# Minibinder substitutions against EthD

The target was the ethyl tert-butyl ether degradation protein EthD from Acetobacteraceae.

Target sequence: MLTRTAIYEGTIQDGREDEFFRRVRDELMPIWRDFPGLLSMRVQRRVSADTSARPIPMILEMDFANQAAIDALSSSPVRERAHAATLEVMKLFDGDFYHLVSEAL

Starting binder sequence: MSEKERRKEELYQKAKRSAEEYYRADLKKNGLEDNPETRKYFKKIFKFYIAMYADDAGELREELLRRVDQ

Co-folded model of the target and the binder:
């Protein structure tokens, strides 16, 4: 089993953090749950961080059986639909996101 | 041109086309005109599509994001 983690590094517009996470929950998570090959998902809102930590208000974790399942997601029509919806919500977010793939020890 | 350089250029151009399409649709949806103020928004959209498409390309992502900033 592999976990594909998306790190959202940046800042949410001042005063709109609750709106941002409401839209993630209501508009994005339903789409993300439909991703082919997805075994489980965790969307996490930062509660606290060390002062030296990079600004990461959200982490998204998605579990897949193997790398082939992750690769198949890249060409999926569901992922294509997710791009525009994600971008609408990310209008409230000033930053970047990037991925890593990991396995449990 | 190497295969890696060709793939990098293809991802950049694909992301640019997707960003332009989304940008034009969003301006029309909101009744906005394309001007220097709204064009700042295009760069954010463009970086978003770079991040979406280059995550499969691995290490070229940072280079492409820098290219958008010029």
């Amino acid at each position: 089993m592999l976990t594909r983690t998306a790190i959202y590094e940046g800042t949410i517009q001042d005063g709109r953090e609750d709106e941002f996470f409401r839209r993630v929950r209501d508009e994005l998570m339903p789409i993300w749950r439909d991703f082919p090959g997805l075994l489980s998902m965790r969307v996490q809102r930062r509660v606290s961080a060390d002062t030296s930590a990079r600004p990461i208000p959200m982490i998204l974790e998605m579990d897949f059986a193997n790398q082939a399942a992750i690769d198949a997601l890249s060409s999926s029509p569901v992922r294509e639909r997710a791009h525009a919806a994600t971008l609408e919500v990310m209008k409230l977010f000033d930053g970047d996101f990037y991925h890593l793939v990991s396995e449990a020890l | 041109m190497s295969e890696k350089e060709r793939r990098k250029e293809e991802l950049y151009q694909k992301a640019k086309r997707s960003a332009e399409e989304y940008y034009r649709a969003d301006l029309k949806k909101n009744g906005l005109e394309d001007n220097p103020e709204t064009r700042k928004y295009f760069k954010k959209i463009f970086k978003f599509y770079i991040a979406m498409y280059a995550d499969d390309a691995g290490e070229l992502r940072e280079e492409l994001l820098r290219r958008v900033d010029q």

Every structure and outcome here came from a structure prediction model, and no binding was measured.

## Design 1: E21R

E21R left predicted affinity essentially unchanged, and the starting binder remained the incumbent. Neither side chain at this helix 1 position made steady contact with the target, which may explain why the charge reversal was tolerated. Elsewhere, binder Y41 lost its hydrogen bond to target K91 at no evident cost.

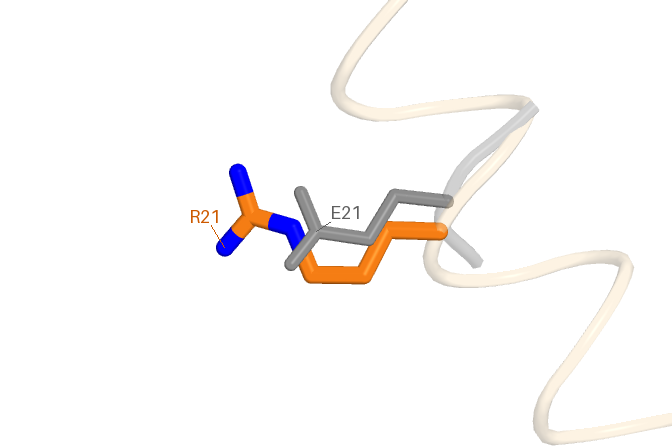
Binder E21R, with the old side chain gray and the new one orange; target residues, blue in the close-ups, are too distant to be drawn here. The close-ups each come from a single predicted structure, whose polar contacts are dashed; some don't hold up in repeat predictions, and the text doesn't count them.

## Design 2: Y22K, Y49F, D55N

With Y22K, Y49F and D55N, predicted affinity fell. In the incumbent, Y22 lay against target A84 and L87 and hydrogen-bonded to E88, Y49 rested on target H83, and D55 formed salt bridges with target R4 and R79. The variant could not be placed reliably, leaving its contacts unknown. Losing an aromatic ring, a hydroxyl or a negative charge could each have contributed.

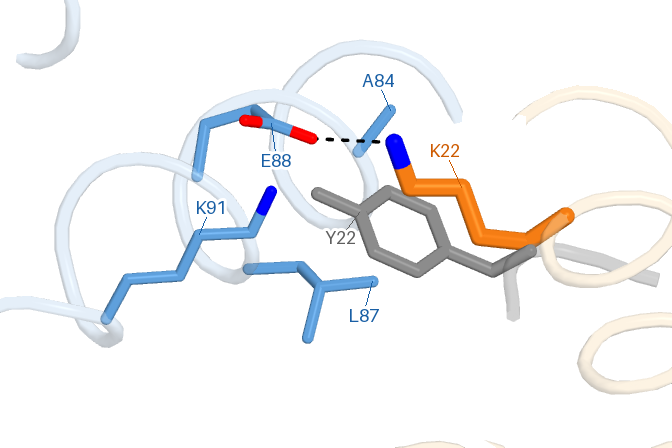
Binder Y22K with target A84, L87, E88 and K91.

## Design 3: L64Y

L64Y outperformed the start in silico by a wide margin and became the incumbent. Neither leucine nor tyrosine at this helix 3 position touched the target steadily. Elsewhere, binder Y22 gained a hydrogen bond to the backbone of target E88, and binder D56 settled against target S74. Binder Y41 and M52 lost hydrogen bonds to target K91 and R79, respectively, and binder A51 left target F97. The effect was presumably indirect, perhaps through the arrangement of the binder's helices, but the contacts did not explain its size.

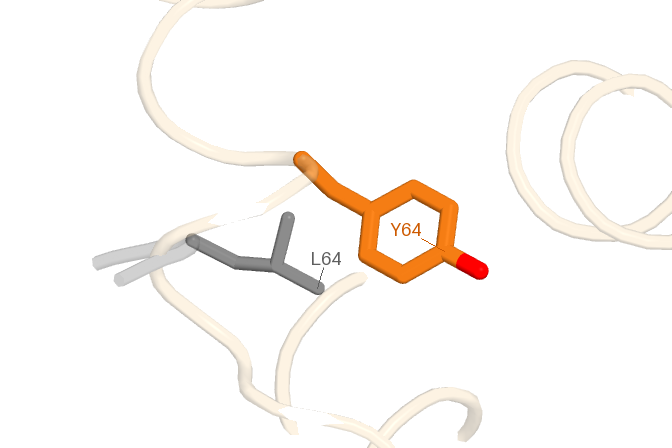
Binder L64Y, with no target residue near enough to draw.

## Design 4: Y53R

Predicted affinity fell sharply with Y53R. The helix 2 tyrosine had lain against target E80 and hydrogen-bonded to it. Arginine formed a salt bridge with E80 instead, but the binder shifted: its F48 left target H83 and T86 for M90, and its Y22 lost the bond to the E88 backbone. The flat ring may have held the binder in a position that a flexible, charged chain could not maintain.

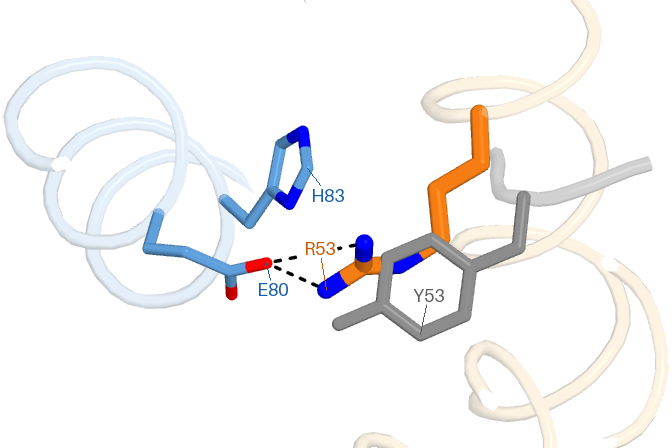
Binder Y53R with target E80 and H83.

## Design 5: D26A, M52Y, R61W

The combination of D26A, M52Y and R61W badly underperformed in silico. Binder D26 had paired with target K91, M52 had nestled against target H83 and F97, and R61 had hydrogen-bonded to the F97 backbone. No dependable binding mode emerged. The lost charges or the bulky new rings could have been responsible.

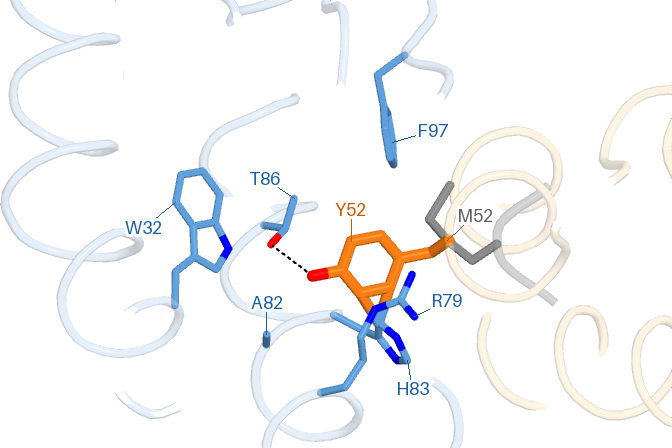
Binder M52Y with target W32, R79, A82, H83, T86 and F97.

## Design 6: Y22V

Y22V lowered predicted affinity. Tyrosine had covered target A84 and L87 while hydrogen-bonding to both the side chain and backbone of E88. Valine kept only the L87 contact, and binder K29 also lost its salt bridge with E88. A short hydrophobic group apparently could not replace the ring's reach and its polar tip.

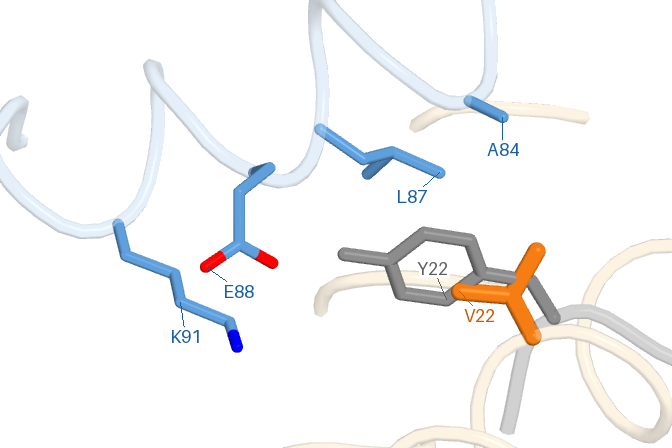
Binder Y22V with target A84, L87, E88 and K91.

## Design 7: K29L, Y41Q, R61K

K29L, Y41Q and R61K together brought a steep fall in predicted affinity. Leucine gave up the salt bridge from binder K29 to target E88, and glutamine lost the contact of Y41 with target K91. Lysine at 61 paired with target D96 but dropped arginine's hydrogen bond to the F97 backbone. Binder F48 also left target H83. A new salt bridge from binder D55 to target R4 evidently did not compensate, though no single loss could be blamed.

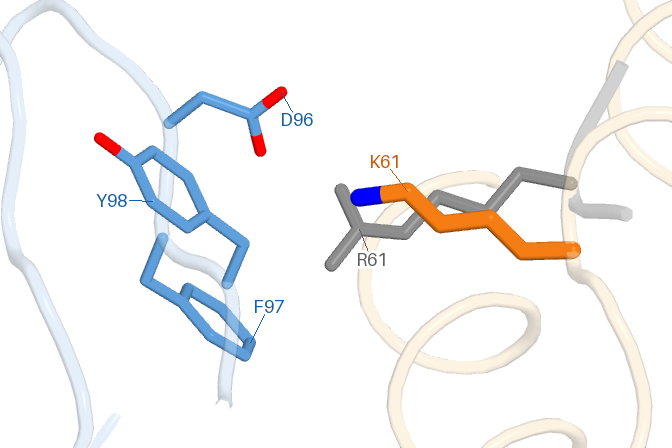
Binder R61K with target D96, F97 and Y98.

## Design 8: Y22L, D26Y, K29N

The design carrying Y22L, D26Y and K29N underperformed the incumbent heavily in silico, and its placement was too uncertain to read. The substitutions removed the helix 1 groups that had bonded to target E88 (the Y22 hydroxyl and K29 amine) and K91 (the D26 carboxylate). D26 had also sat near the like charge of E88, but any relief of that repulsion was apparently outweighed.

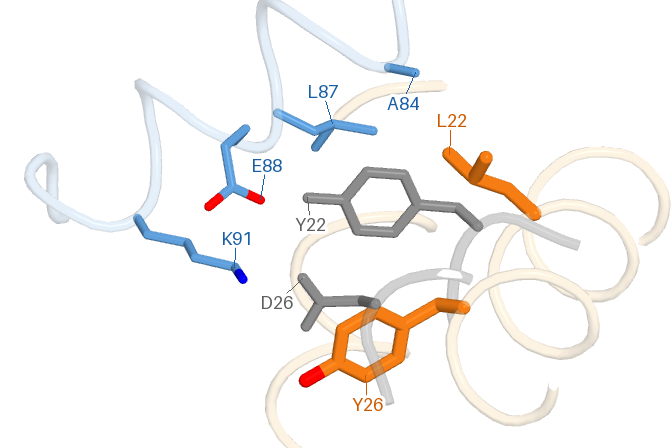
Binder Y22L and D26Y with target A84, L87, E88 and K91.

## Design 9: D26Y, Y41E, M52E

Predicted affinity dropped far below the incumbent's with D26Y, Y41E and M52E. Binder D26 and Y41 had both engaged target K91, by charge and by packing, while M52 had touched target H83 and F97. The model found no convincing arrangement for the variant. Disturbing both partners of K91 was a plausible cause, but the substitutions could not be separated.

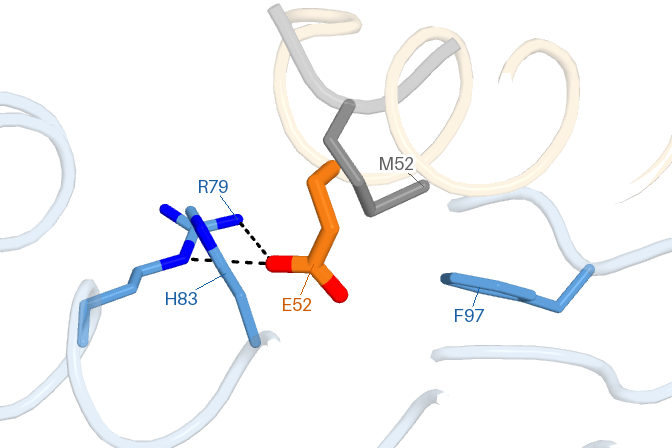
Binder M52E with target R79, H83 and F97.

## Design 10: D26N, M52L, R61K

D26N, M52L and R61K also underperformed greatly in silico, again without a trustworthy complex. Although chemically conservative, they removed the charge facing target K91, put a branched chain where methionine had met target H83 and F97, and replaced the guanidinium that had bonded to the F97 backbone. Which change mattered was unresolved.

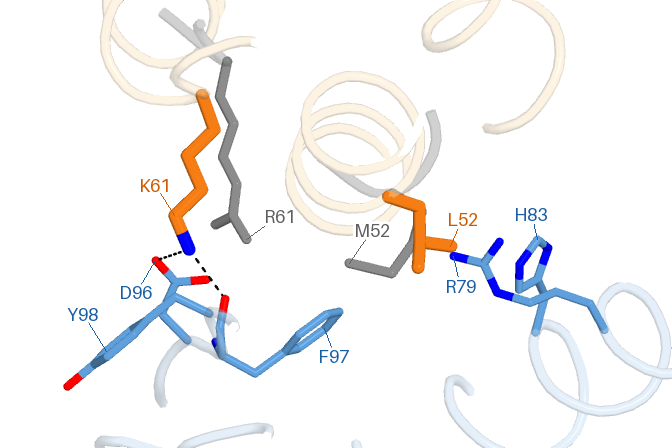
Binder M52L and R61K with target R79, H83, D96, F97 and Y98.

## Design 11: D56L

D56L caused a large fall in predicted affinity. The helix 2 aspartate had touched target S74 and formed a salt bridge with R79; leucine preserved only the S74 contact. Binder Y22 lost its bond to the target E88 backbone, while binder R61 gained contact with target Y98. The result suggested that a negative charge near R79 mattered more than filling the space.

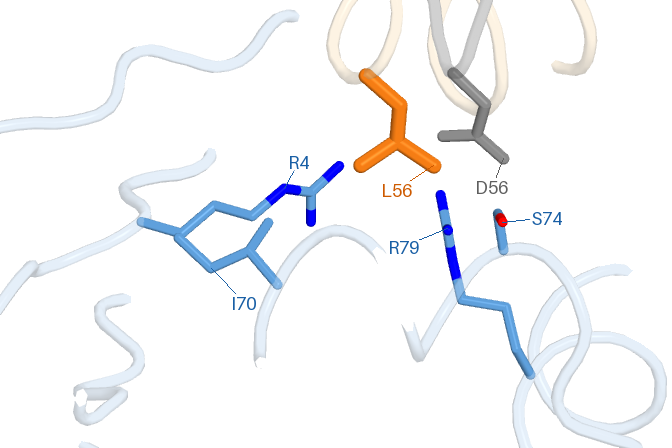
Binder D56L with target R4, I70, S74 and R79.

## Design 12: Y22F, F48L, M52V

With Y22F, F48L and M52V, the binder fell far behind the incumbent in silico. F22 still covered target A84 and L87 but had no hydroxyl to bond with E88. F48 had spanned target H83, T86, L87 and F97, whereas leucine reached only L87 and M90. V52 retained methionine's contacts with H83 and F97. The missing hydroxyl and the lost ring at 48 were likely contributors, though neither was tested alone.

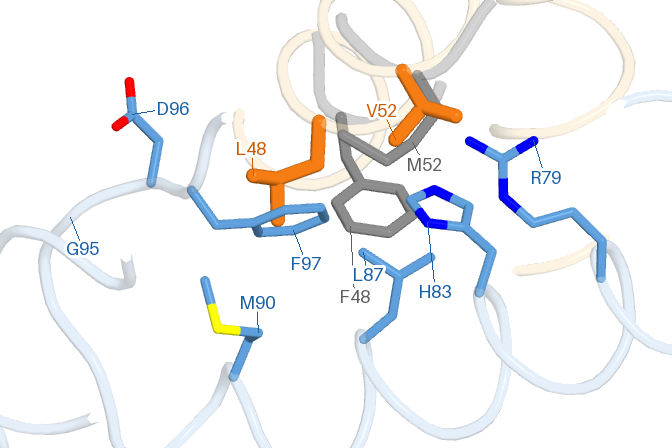
Binder F48L and M52V with target R79, H83, L87, M90, G95, D96 and F97.

## Design 13: Y22Q

Predicted affinity fell steeply with Y22Q. Glutamine touched target L87, but lost A84 and, despite its amide, formed no hydrogen bond to E88. As with valine, this suggested a need for both ring and hydroxyl. The contacts did not explain why glutamine cost more than valine.

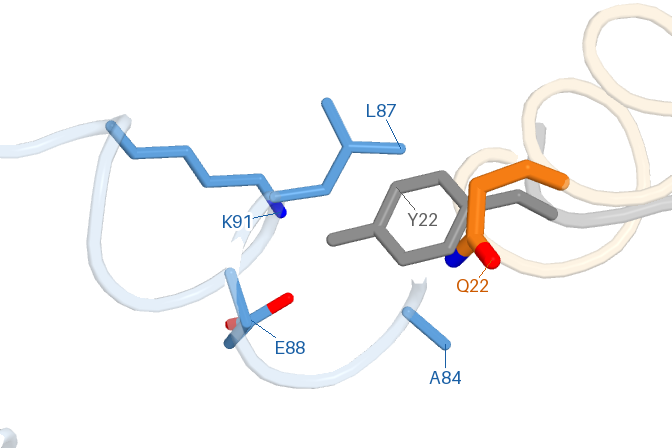
Binder Y22Q with target A84, L87, E88 and K91.

## Design 14: N30Y, Y53T, D56N

N30Y, Y53T and D56N underperformed by a wide margin in silico. Binder position 30 only grazed target K91, before and after. T53 lost tyrosine's hold on target E80, and N56 lost aspartate's contacts with target S74 and R79. The binder moved, its F48 trading target H83 and T86 for M90 and G95. The similar movement with Y53R supported the idea that Y53 helped position helix 2, although D56N could also have contributed.

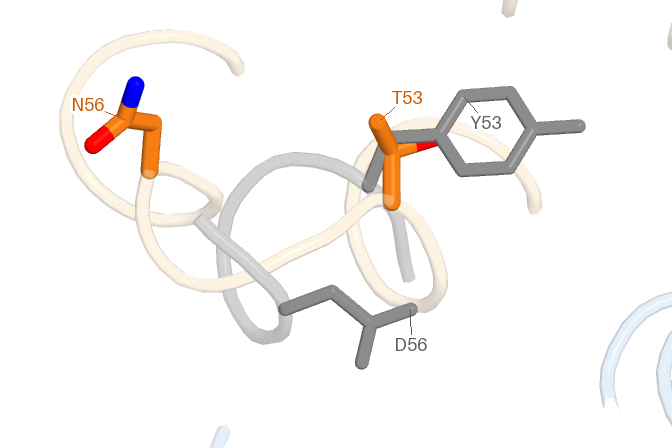
Binder D56N and Y53T, with the old binder laid onto the new pose and no target residue near enough to draw.

## Design 15: F48Y

F48Y performed on a par with the incumbent in silico and was not carried forward. Tyrosine kept the ring's contacts with target H83, T86, L87 and F97 and added a hydrogen bond to H83. Meanwhile, binder Y53 lost its hydrogen bond to target E80, and binder D56 left target S74, which may have offset any gain. Either ring appeared to suit this site.

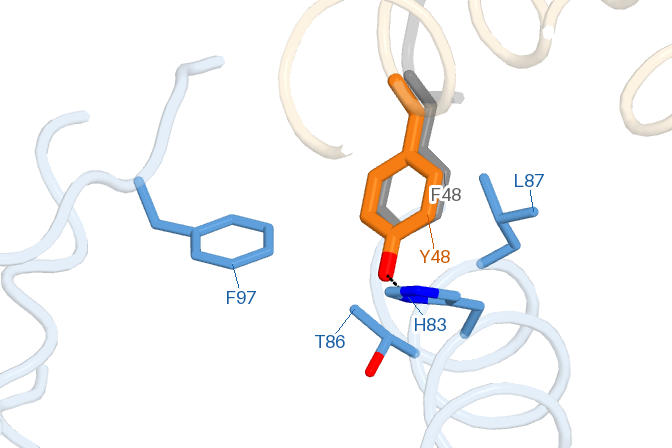
Binder F48Y with target H83, T86, L87 and F97.

## Design 16: I50V, A51K, M52E

Predicted affinity rose with I50V, A51K and M52E, and this design became the incumbent, with L64Y retained. Binder position 50 made no steady target contact in either form. K51 reached target D96, which alanine had not, lying against it and forming a salt bridge. E52 preserved methionine's contacts with target H83 and F97 and added a salt bridge to R79. These charge pairs plausibly drove the gain, but no substitution could be credited alone. M52E had also appeared in design 9, so that loss probably depended on the accompanying changes.

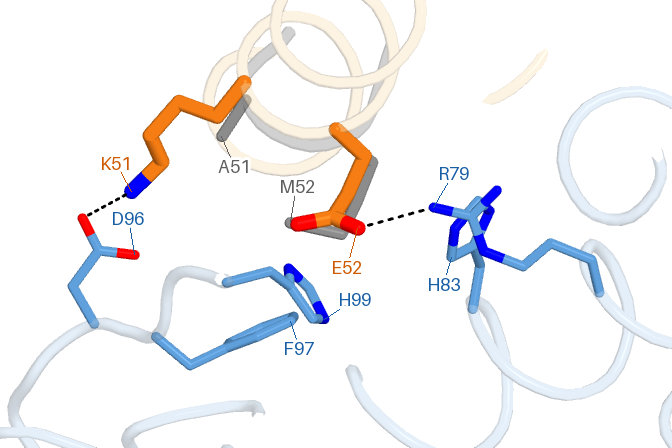
Binder M52E and A51K with target R79, H83, D96, F97 and H99.

## Design 17: R61M

R61M sent predicted affinity sharply down. In the incumbent, this helix 3 arginine had paired with target D96 and hydrogen-bonded to the F97 backbone; methionine made no lasting target contact. Binder K51 picked up a bond to that backbone and binder E52 one to target H83, but these were evidently insufficient. The edge of the target strand seemed to favor arginine's combination of charge and hydrogen-bond donors.

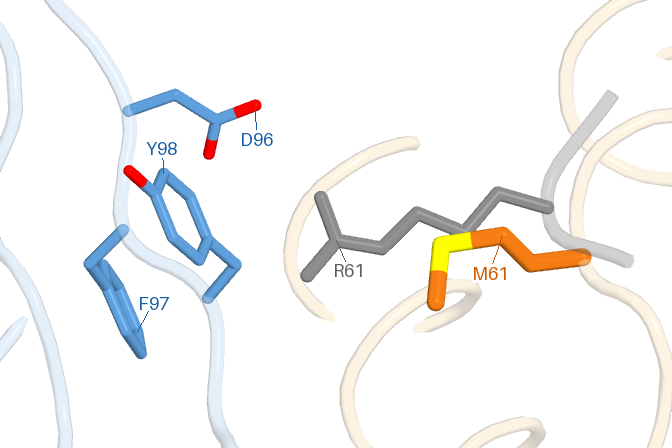
Binder R61M with target D96, F97 and Y98.

## What the predictions favor

Design 16 was the best overall. Carrying I50V, A51K, M52E and L64Y, it far outperformed the start in silico, and its interface was predicted with confidence.

Final binder sequence: MSEKERRKEELYQKAKRSAEEYYRADLKKNGLEDNPETRKYFKKIFKFYVKEYADDAGELREEYLRRVDQ

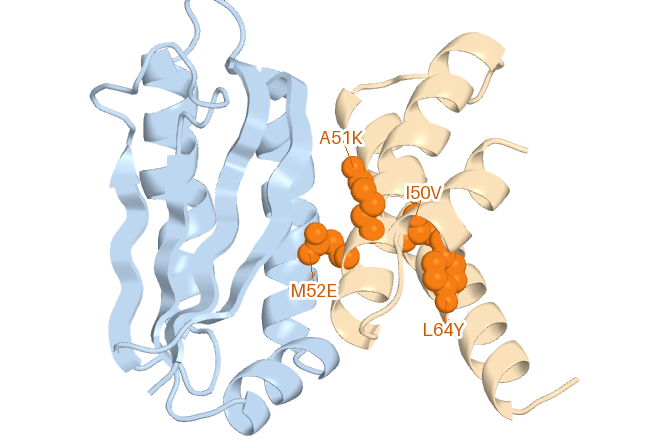
The final complex, with the target pale blue, the binder pale orange and side chains that differ from the start as orange spheres.

The predictions favored aromatic side chains along the target helix running from E80 to K91. Binder position 22 did best as tyrosine, covering A84 and L87 and bonding to E88. Position 48 accepted phenylalanine or tyrosine against H83, T86, L87 and F97, and Y53 at E80 appeared to steady the pose. Binder Y41 and Y49 added packing, though neither was varied alone.

Around these rings, the predictions favored complementary charges: binder D56 and E52 at target R79, R61 and K51 at target D96, D26 at target K91, and K29 at target E88. D56 and R61 had support from single substitutions, the others only from combinations. Y64 was strongly favored despite making no steady target contact.

The changes to avoid, on these predictions, were replacing tyrosine at 22 or 53 with a nonaromatic side chain and making 56 or 61 hydrophobic. A new salt bridge was no assurance of improvement when it displaced a ring or a backbone hydrogen bond.